Interviewer: The target is an ACB domain-containing protein from Spermatophyta: MALKEEFEEHVDKAKTLPESKLTDDNKLKLYGLYKQATGGSISDTTVPAMFDNLKEKAKWNAWKAVEWKSQEEARKDYITMVKQLLAAAAASSSR

The starting nanobody, numbered sequentially along its chain, is: QVQLVESGGGSVQAGGSLRLSCAASGSISSMLYMAWFRQAPGKGREGVAVILGSTYYGDAVKGRFTISQDNAKNTLYLQMNSLKPEDTAMYYCAADDLSDFDITDGPSESTIYWGQGTQVTVSS

In silico complex, binder last:
């Protein structure tokens, strides 16, 4: 399976993760990797002012944190993280 | 649903200090951020201080105000030192979380939790 197709598959799989398995940190990390994988350089975006929309600033910070990754690396890391979260969710329900 | 209740406001002479408290009905450690905003009569609401990973302050209050939180008491604080008449405002506690967060690039709707406010009045 090509990397881009596998990435898109795991974007869909991530939507099936139960809310109880997604911390705020995990949500932001997945968002940052998704933006880097699909949007490329964050340097092409407007920096949100801190107090105008704090949630949007948090999202921007999450993308900024992975700006050094290539789109290919971001796709691979996104896939890896979703696989790990799915495995953790399956382990808790395998009883 | 989180409820926020501010207290500690009052009247003080310029140069004085006040400490504001914001008691929360839910766990504040689960919030994306906790913040203080203020609104003076006839002006828009402006950000004062926030805990969003790190602490951040509005330019008008840097070096004079300190935001902190006590997770065990489920309370956010704003220590206000060297108060000036221009600090006179209604002060609001605010919080938000990621419960409505879209992990893709979709628009995020946000329902910010606001307190009722506590009045701070600084006389010259």
């Amino acid at each position: 399976m090509a990397l881009k197709e596998e990435f898109e598959e795991h974007v869909d799989k991530a939507k099936t993760l139960p809310e109880s398995k997604l911390t705020d940190d995990n949500k932001l990390k997945l968002y940052g990797l998704y933006k880097q994988a699909t949007g490329g350089s964050i340097s092409d975006t407007t920096v949100p002012a801190m107090f105008d929309n704090l949630k949007e600033k948090a999202k921007w910070n999450a993308w900024k944190a992975v700006e050094w990754k290539s789109q290919e690396e971001a796709r691979k890391d996104y896939i890896t993280m979703v696989k790990q979260l799915l495995a953790a969710a399956a382990a808790s329900s395998s009883r | 649903q989180v409820q926020l209740v501010e207290s500690g406001g009052g009247s003080v002479q310029a140069g004085g200090s006040l400490r504001l408290s914001c008691a929360a009905s839910g766990s504040i450690s689960s919030m994306l951020y906790m913040a203080w905003f203020r609104q003076a009569p006839g002006k828009g609401r402006e950000g004062v201080a926030v805990i969003l990973g790190s602490t951040y302050y509005g330019d008008a209050v840097k070096g004079r105000f300190t935001i902190s939180q006590d997770n065990a008491k489920n309370t956010l604080y704003l220590q206000m030192n060297s108060l000036k008449p221009e600090d006179t405002a209604m002060y609001y506690c605010a919080a938000d979380d990621l419960s409505d967060f879209d992990i893709t690039d979709g628009p995020s709707e946000s329902t910010i939790y606001w307190g009722q406010g506590t009045q701070v009045t600084v006389s010259s």

Designer: All structures and binding outcomes here are computed predictions, not laboratory measurements.

Interviewer: With Y56W, would you predict a stronger or weaker binder?

Designer: Much weaker. In CDR2, Y56 rests against the target's M50, and with tryptophan the model cannot place the binder reliably. The larger ring may not fit beside that methionine.

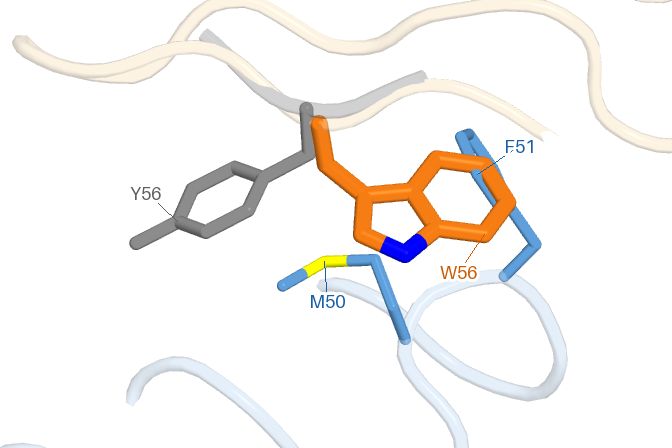
Y56W overlaid on the parent's pose near target M50 and F51, with the old side chain gray, the new one orange and target residues blue. Throughout, dashed lines are the polar contacts of just the one model drawn; a bond that most other predictions lack is treated as absent in the text.

Interviewer: Do L98N and D105T together reduce predicted affinity?

Designer: Yes, they reduce it. In CDR3, L98 nestles among the target's D24, K27, L28 and K55, while D105 forms a salt bridge with target K35. The variant has no dependable pose. Losing either the hydrophobic side chain or the charge could be responsible.

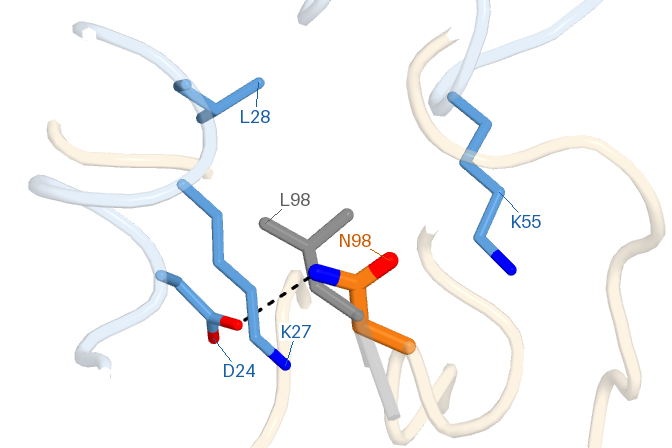
L98N beside target D24, K27, L28 and K55.

Interviewer: Would L32I make predicted binding worse or better?

Designer: Worse. L32, in CDR1, touches the target's K55 and A58, but isoleucine keeps only K55. Elsewhere, binder P107 gains a backbone hydrogen bond to target K59, while binder F101 loses K59 and I103 loses K27. Branching nearer the backbone probably suits this spot less well.

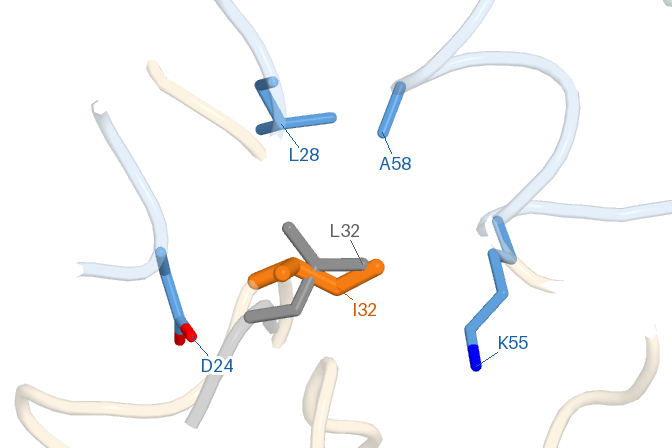
L32I with target D24, L28, K55 and A58.

Interviewer: Weaker or stronger in the predictions: the binder with Y33G?

Designer: Far weaker. This CDR1 tyrosine lies against the target's L54, and with glycine no clear binding arrangement emerges. Removing the ring likely uncovers that leucine and loosens the loop.

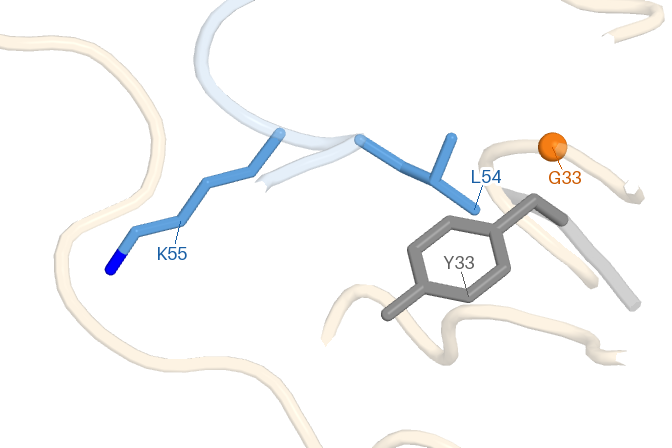
Y33G near target L54 and K55.

Interviewer: Does Y33K improve the modelled fit with the target?

Designer: No, predicted binding worsens, and the pose is uncertain. Lysine is long, but a flexible, charged chain is presumably a poor substitute for a ring against the target's L54.

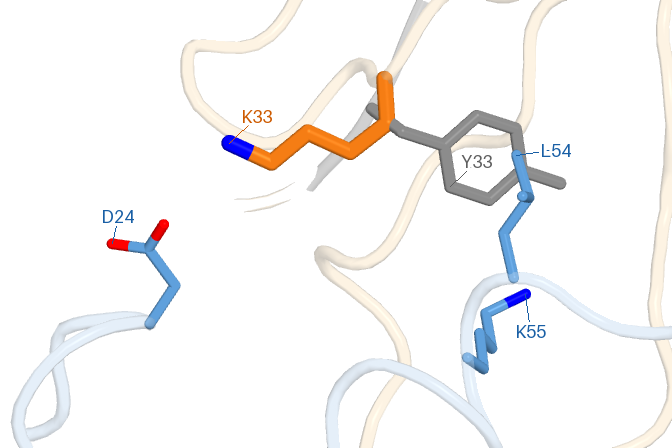
Y33K with target D24, L54 and K55.

Interviewer: If D102F is made, do you expect a stronger or weaker binder?

Designer: Weaker. D102, in CDR3, only grazes the target's Y31, and the phenylalanine variant cannot be placed with confidence. So faint a contact doesn't explain the loss.

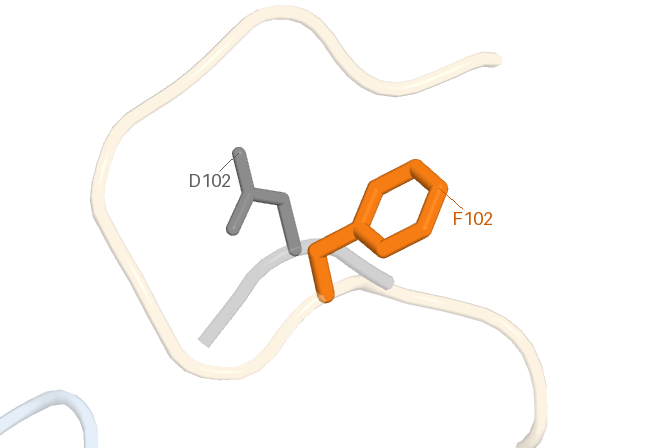
D102F, with no target residue close enough to draw.

Interviewer: Does P107R reduce predicted affinity?

Designer: No, it raises it, and this variant becomes the parent. Neither proline nor arginine at this CDR3 position touches the target consistently, so direct contacts offer no explanation. Replacing a rigid proline may let the loop settle differently.

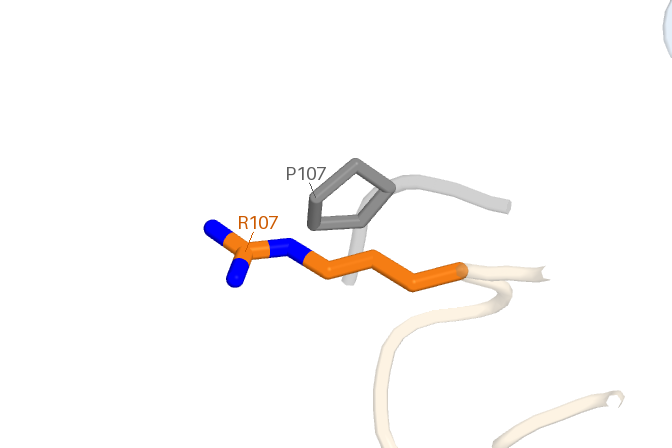
P107R, with no target residue near enough to show.

Interviewer: Would Y33F with L98I make predicted binding worse or better?

Designer: Much worse, with no trustworthy pose. In the parent, Y33 meets the target's L54, and L98 fills its site while its backbone hydrogen-bonds to target D24 and K27. Both mutations look conservative, one removing a hydroxyl and the other moving a branch, and their effects can't be separated.

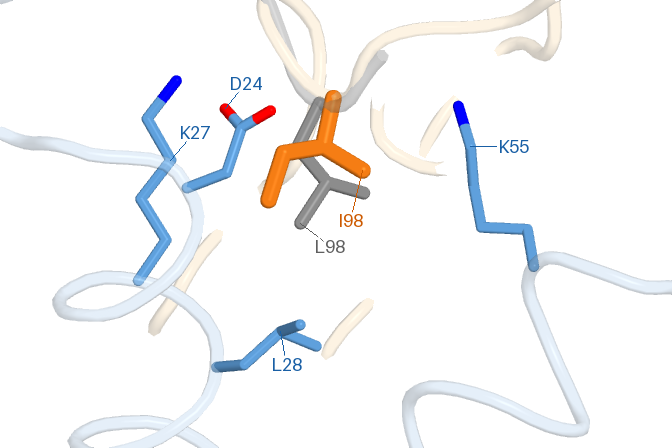
L98I among target D24, K27, L28 and K55.

Interviewer: Weaker or stronger, as modelled: the binder with L32W?

Designer: Far weaker. The parent's L32 contacts the target's K55 and A58 and makes a backbone hydrogen bond to D24. Tryptophan leaves the docking unresolved. Together with the isoleucine result, this suggests that shape matters here, beyond hydrophobicity.

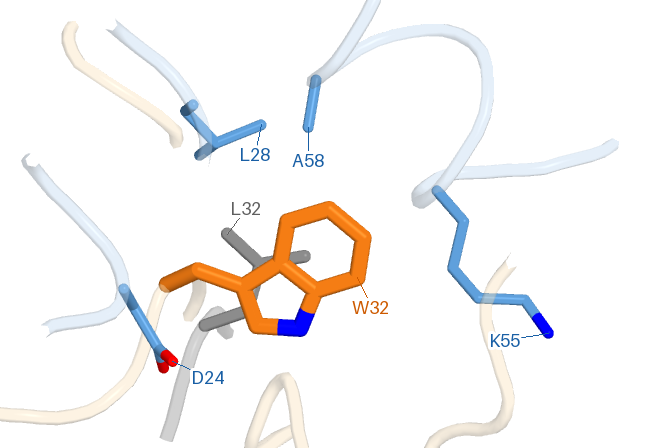
L32W near target D24, L28, K55 and A58.

Interviewer: Do Y57F and L98F improve the modelled fit?

Designer: No, predicted binding worsens. CDR2 position 57 just brushes the target's F51 with either ring. F98 still touches target D24, L28 and K55 and keeps its backbone bond to K27, but loses the packing against K27 and the bond to D24. That hints at a poorer fit at 98, though Y57F may contribute.

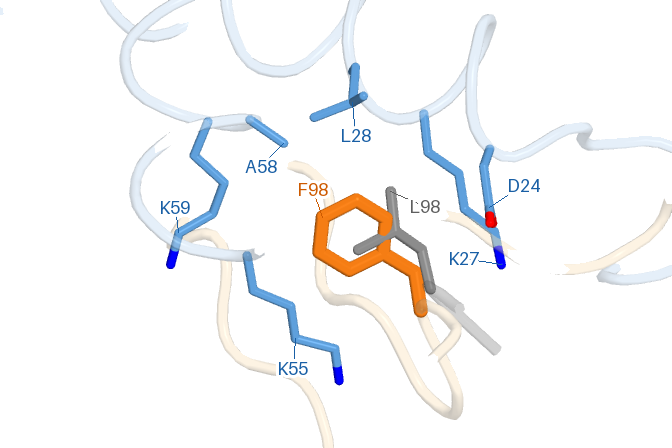
L98F with target D24, K27, L28, K55, A58 and K59.

Interviewer: With L32Y and D96T, would you predict a stronger or weaker binder?

Designer: Much weaker, and the model finds no convincing placement. The parent's L32 and its CDR3 residue D96 both engage the target's K55, by packing and by a salt bridge respectively. Tyrosine adds bulk and threonine removes the charge, so either could disturb that grip.

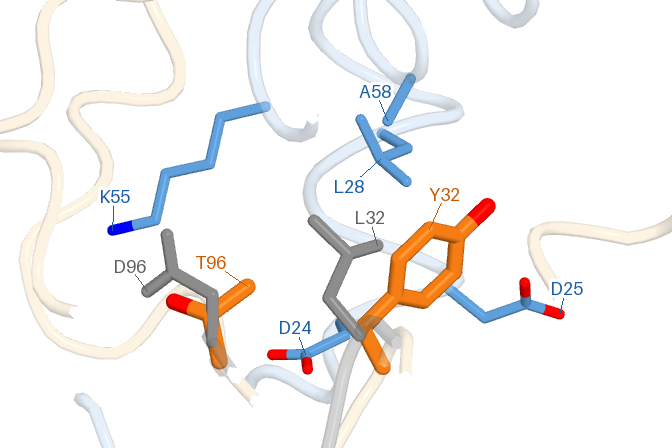
L32Y and D96T near target D24, D25, L28, K55 and A58.

Interviewer: Do L98G and T104V reduce predicted affinity?

Designer: Yes, sharply. Of leucine's contacts, G98 retains only the backbone bond to the target's K27. In CDR3, V104 keeps threonine's contact with target Y34 and adds V11 and K15. Binder L32 picks up target D24 and L28 but loses A58, F101 gains L28, and D97 loses its backbone bond to K55. The new contacts probably cannot make up for the missing leucine, though neither mutation is isolated.

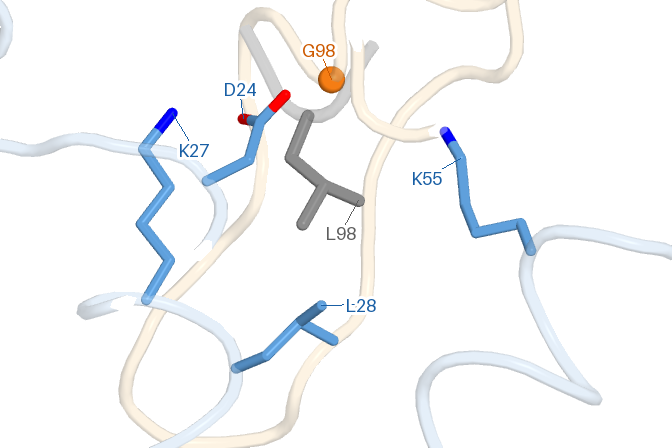
L98G beside target D24, K27, L28 and K55.

Interviewer: Would L98D make predicted binding worse or better?

Designer: Far worse, with no reliable pose. The target's K27 and K55 might seem to invite an acid, but leucine likely uses their hydrocarbon stems, along with L28. Aspartate would offer little nonpolar surface and bring a like charge near target D24.

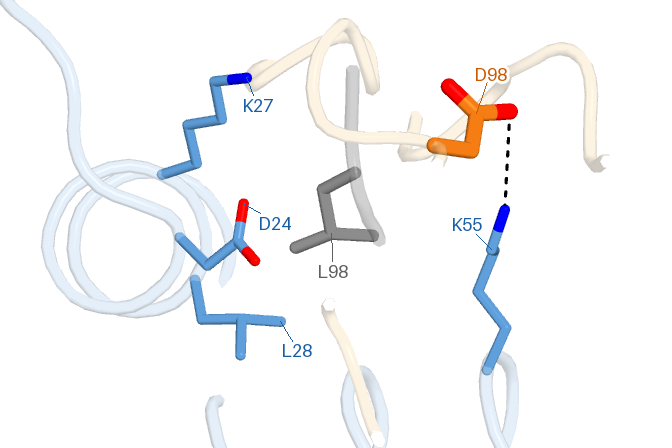
L98D among target D24, K27, L28 and K55.

Interviewer: Weaker or stronger in the predictions: the binder with S99L?

Designer: Much weaker. S99, in CDR3, only skims the target's E19 and K27, and the leucine variant has no settled position. Those light contacts explain little, although a bulky, greasy side chain may suit this charged edge poorly.

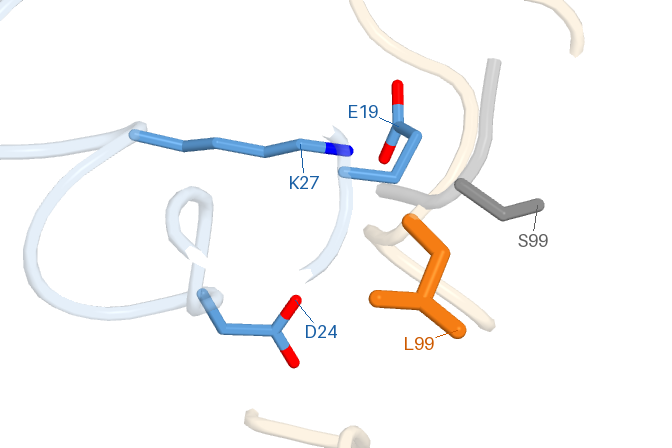
S99L near target E19, D24 and K27.

Interviewer: Do T55P and D105N improve the modelled fit?

Designer: Yes, predicted binding improves, and both are carried into the parent. Binder position 55, in CDR2, has no lasting target contact before or after. D105 by now only grazes the target's Y31, and N105 makes no consistent contact. Meanwhile, binder I103 trades target K27 for Y31, and D100 gains a backbone hydrogen bond to target E19, despite bringing like charges close. The benefit may come from loop rearrangement, and neither mutation can claim it alone.

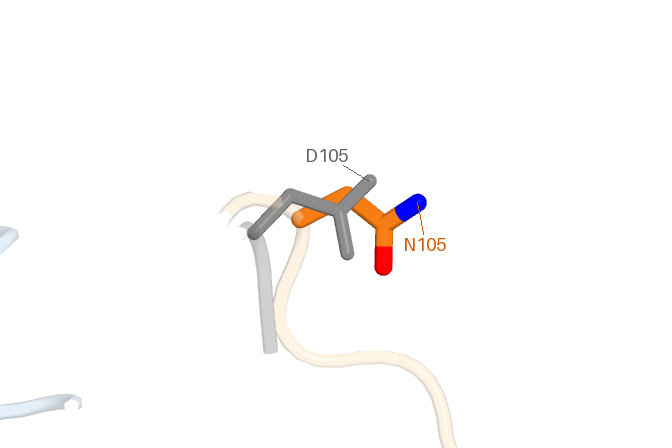
D105N, with no target residue close enough to draw.

Interviewer: If L98Y is made, do you expect a stronger or weaker binder?

Designer: Far weaker. Leucine's packing and backbone bonds around the target's D24, K27, L28 and K55 give way to an uncertain pose. With aspartate also faring badly alone, I infer that this site prefers both leucine's shape and its nonpolar character.

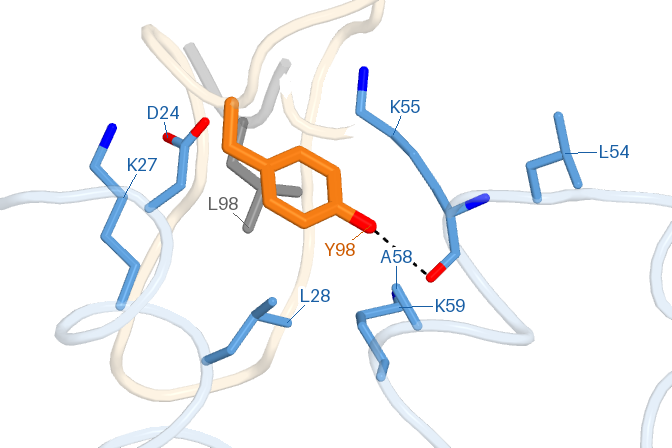
L98Y with target D24, K27, L28, L54, K55, A58 and K59.

Interviewer: Do L32F and S108V reduce predicted affinity?

Designer: Yes, they reduce it. F32 keeps the target's K55 and A58 and adds D24 and L28, while CDR3 position 108 touches K55 as either serine or valine. Binder D96, I103 and T104 gain packing against target K55, K27 and K15, respectively. However, L98 loses its backbone bond to D24, and I103 leaves target L30 and Y31. The ring may displace CDR3, but valine could share the blame.

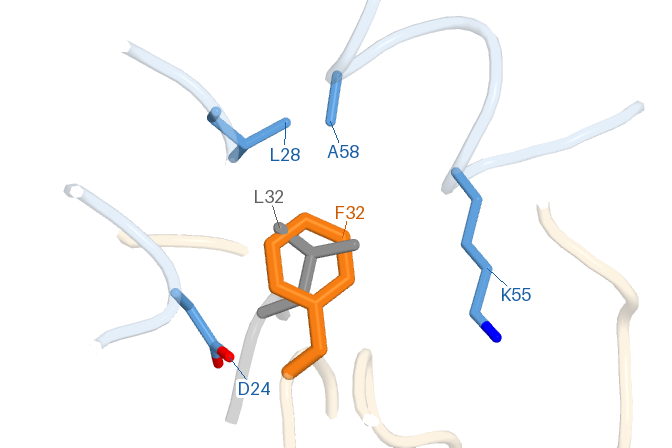
L32F near target D24, L28, K55 and A58.

Interviewer: Which design comes out best overall?

Designer: The one carrying T55P, D105N and P107R. It is predicted to bind far better than the start, with moderate confidence in its interface. Its sequence is: QVQLVESGGGSVQAGGSLRLSCAASGSISSMLYMAWFRQAPGKGREGVAVILGSPYYGDAVKGRFTISQDNAKNTLYLQMNSLKPEDTAMYYCAADDLSDFDITNGRSESTIYWGQGTQVTVSS

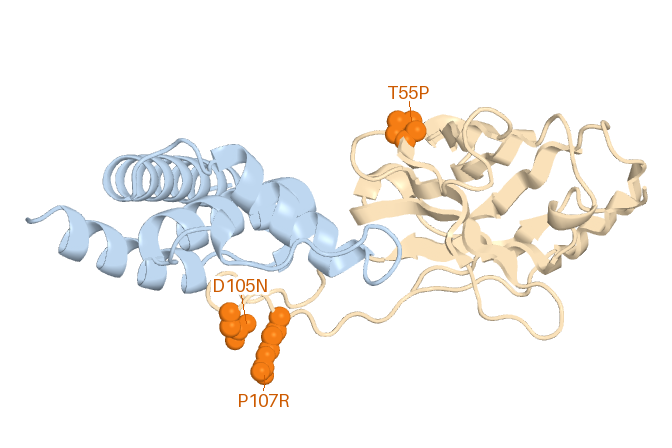
The final complex, with the target pale blue, the binder pale orange and the side chains of T55P, D105N and P107R as orange spheres.

Interviewer: What does this target want from a binder?

Designer: The predictions favor hydrophobic cover over the target's M50, F51, L54 and A58, supplied by the binder's L32, Y33, F37, V50, L52 and Y56. They also favor leucine at 98, set among target D24, K27, L28 and K55. Target K55 is a hub, pairing with the binder's acidic D96 and hydrogen-bonding to D97 and S110. Binder F101, I103 and T104 extend the packing across target K27, L30, Y31, Y34 and K59. Several of these positions are never varied, so their roles rest on modelled contacts alone.

The predictions argue against reshaping the leucines at 32 and 98, replacing tyrosine at 33, enlarging it at 56, or putting bulky hydrophobic residues at 99 and 102. The predicted gains come from loop positions with little direct target contact, while the central side chains stay in place.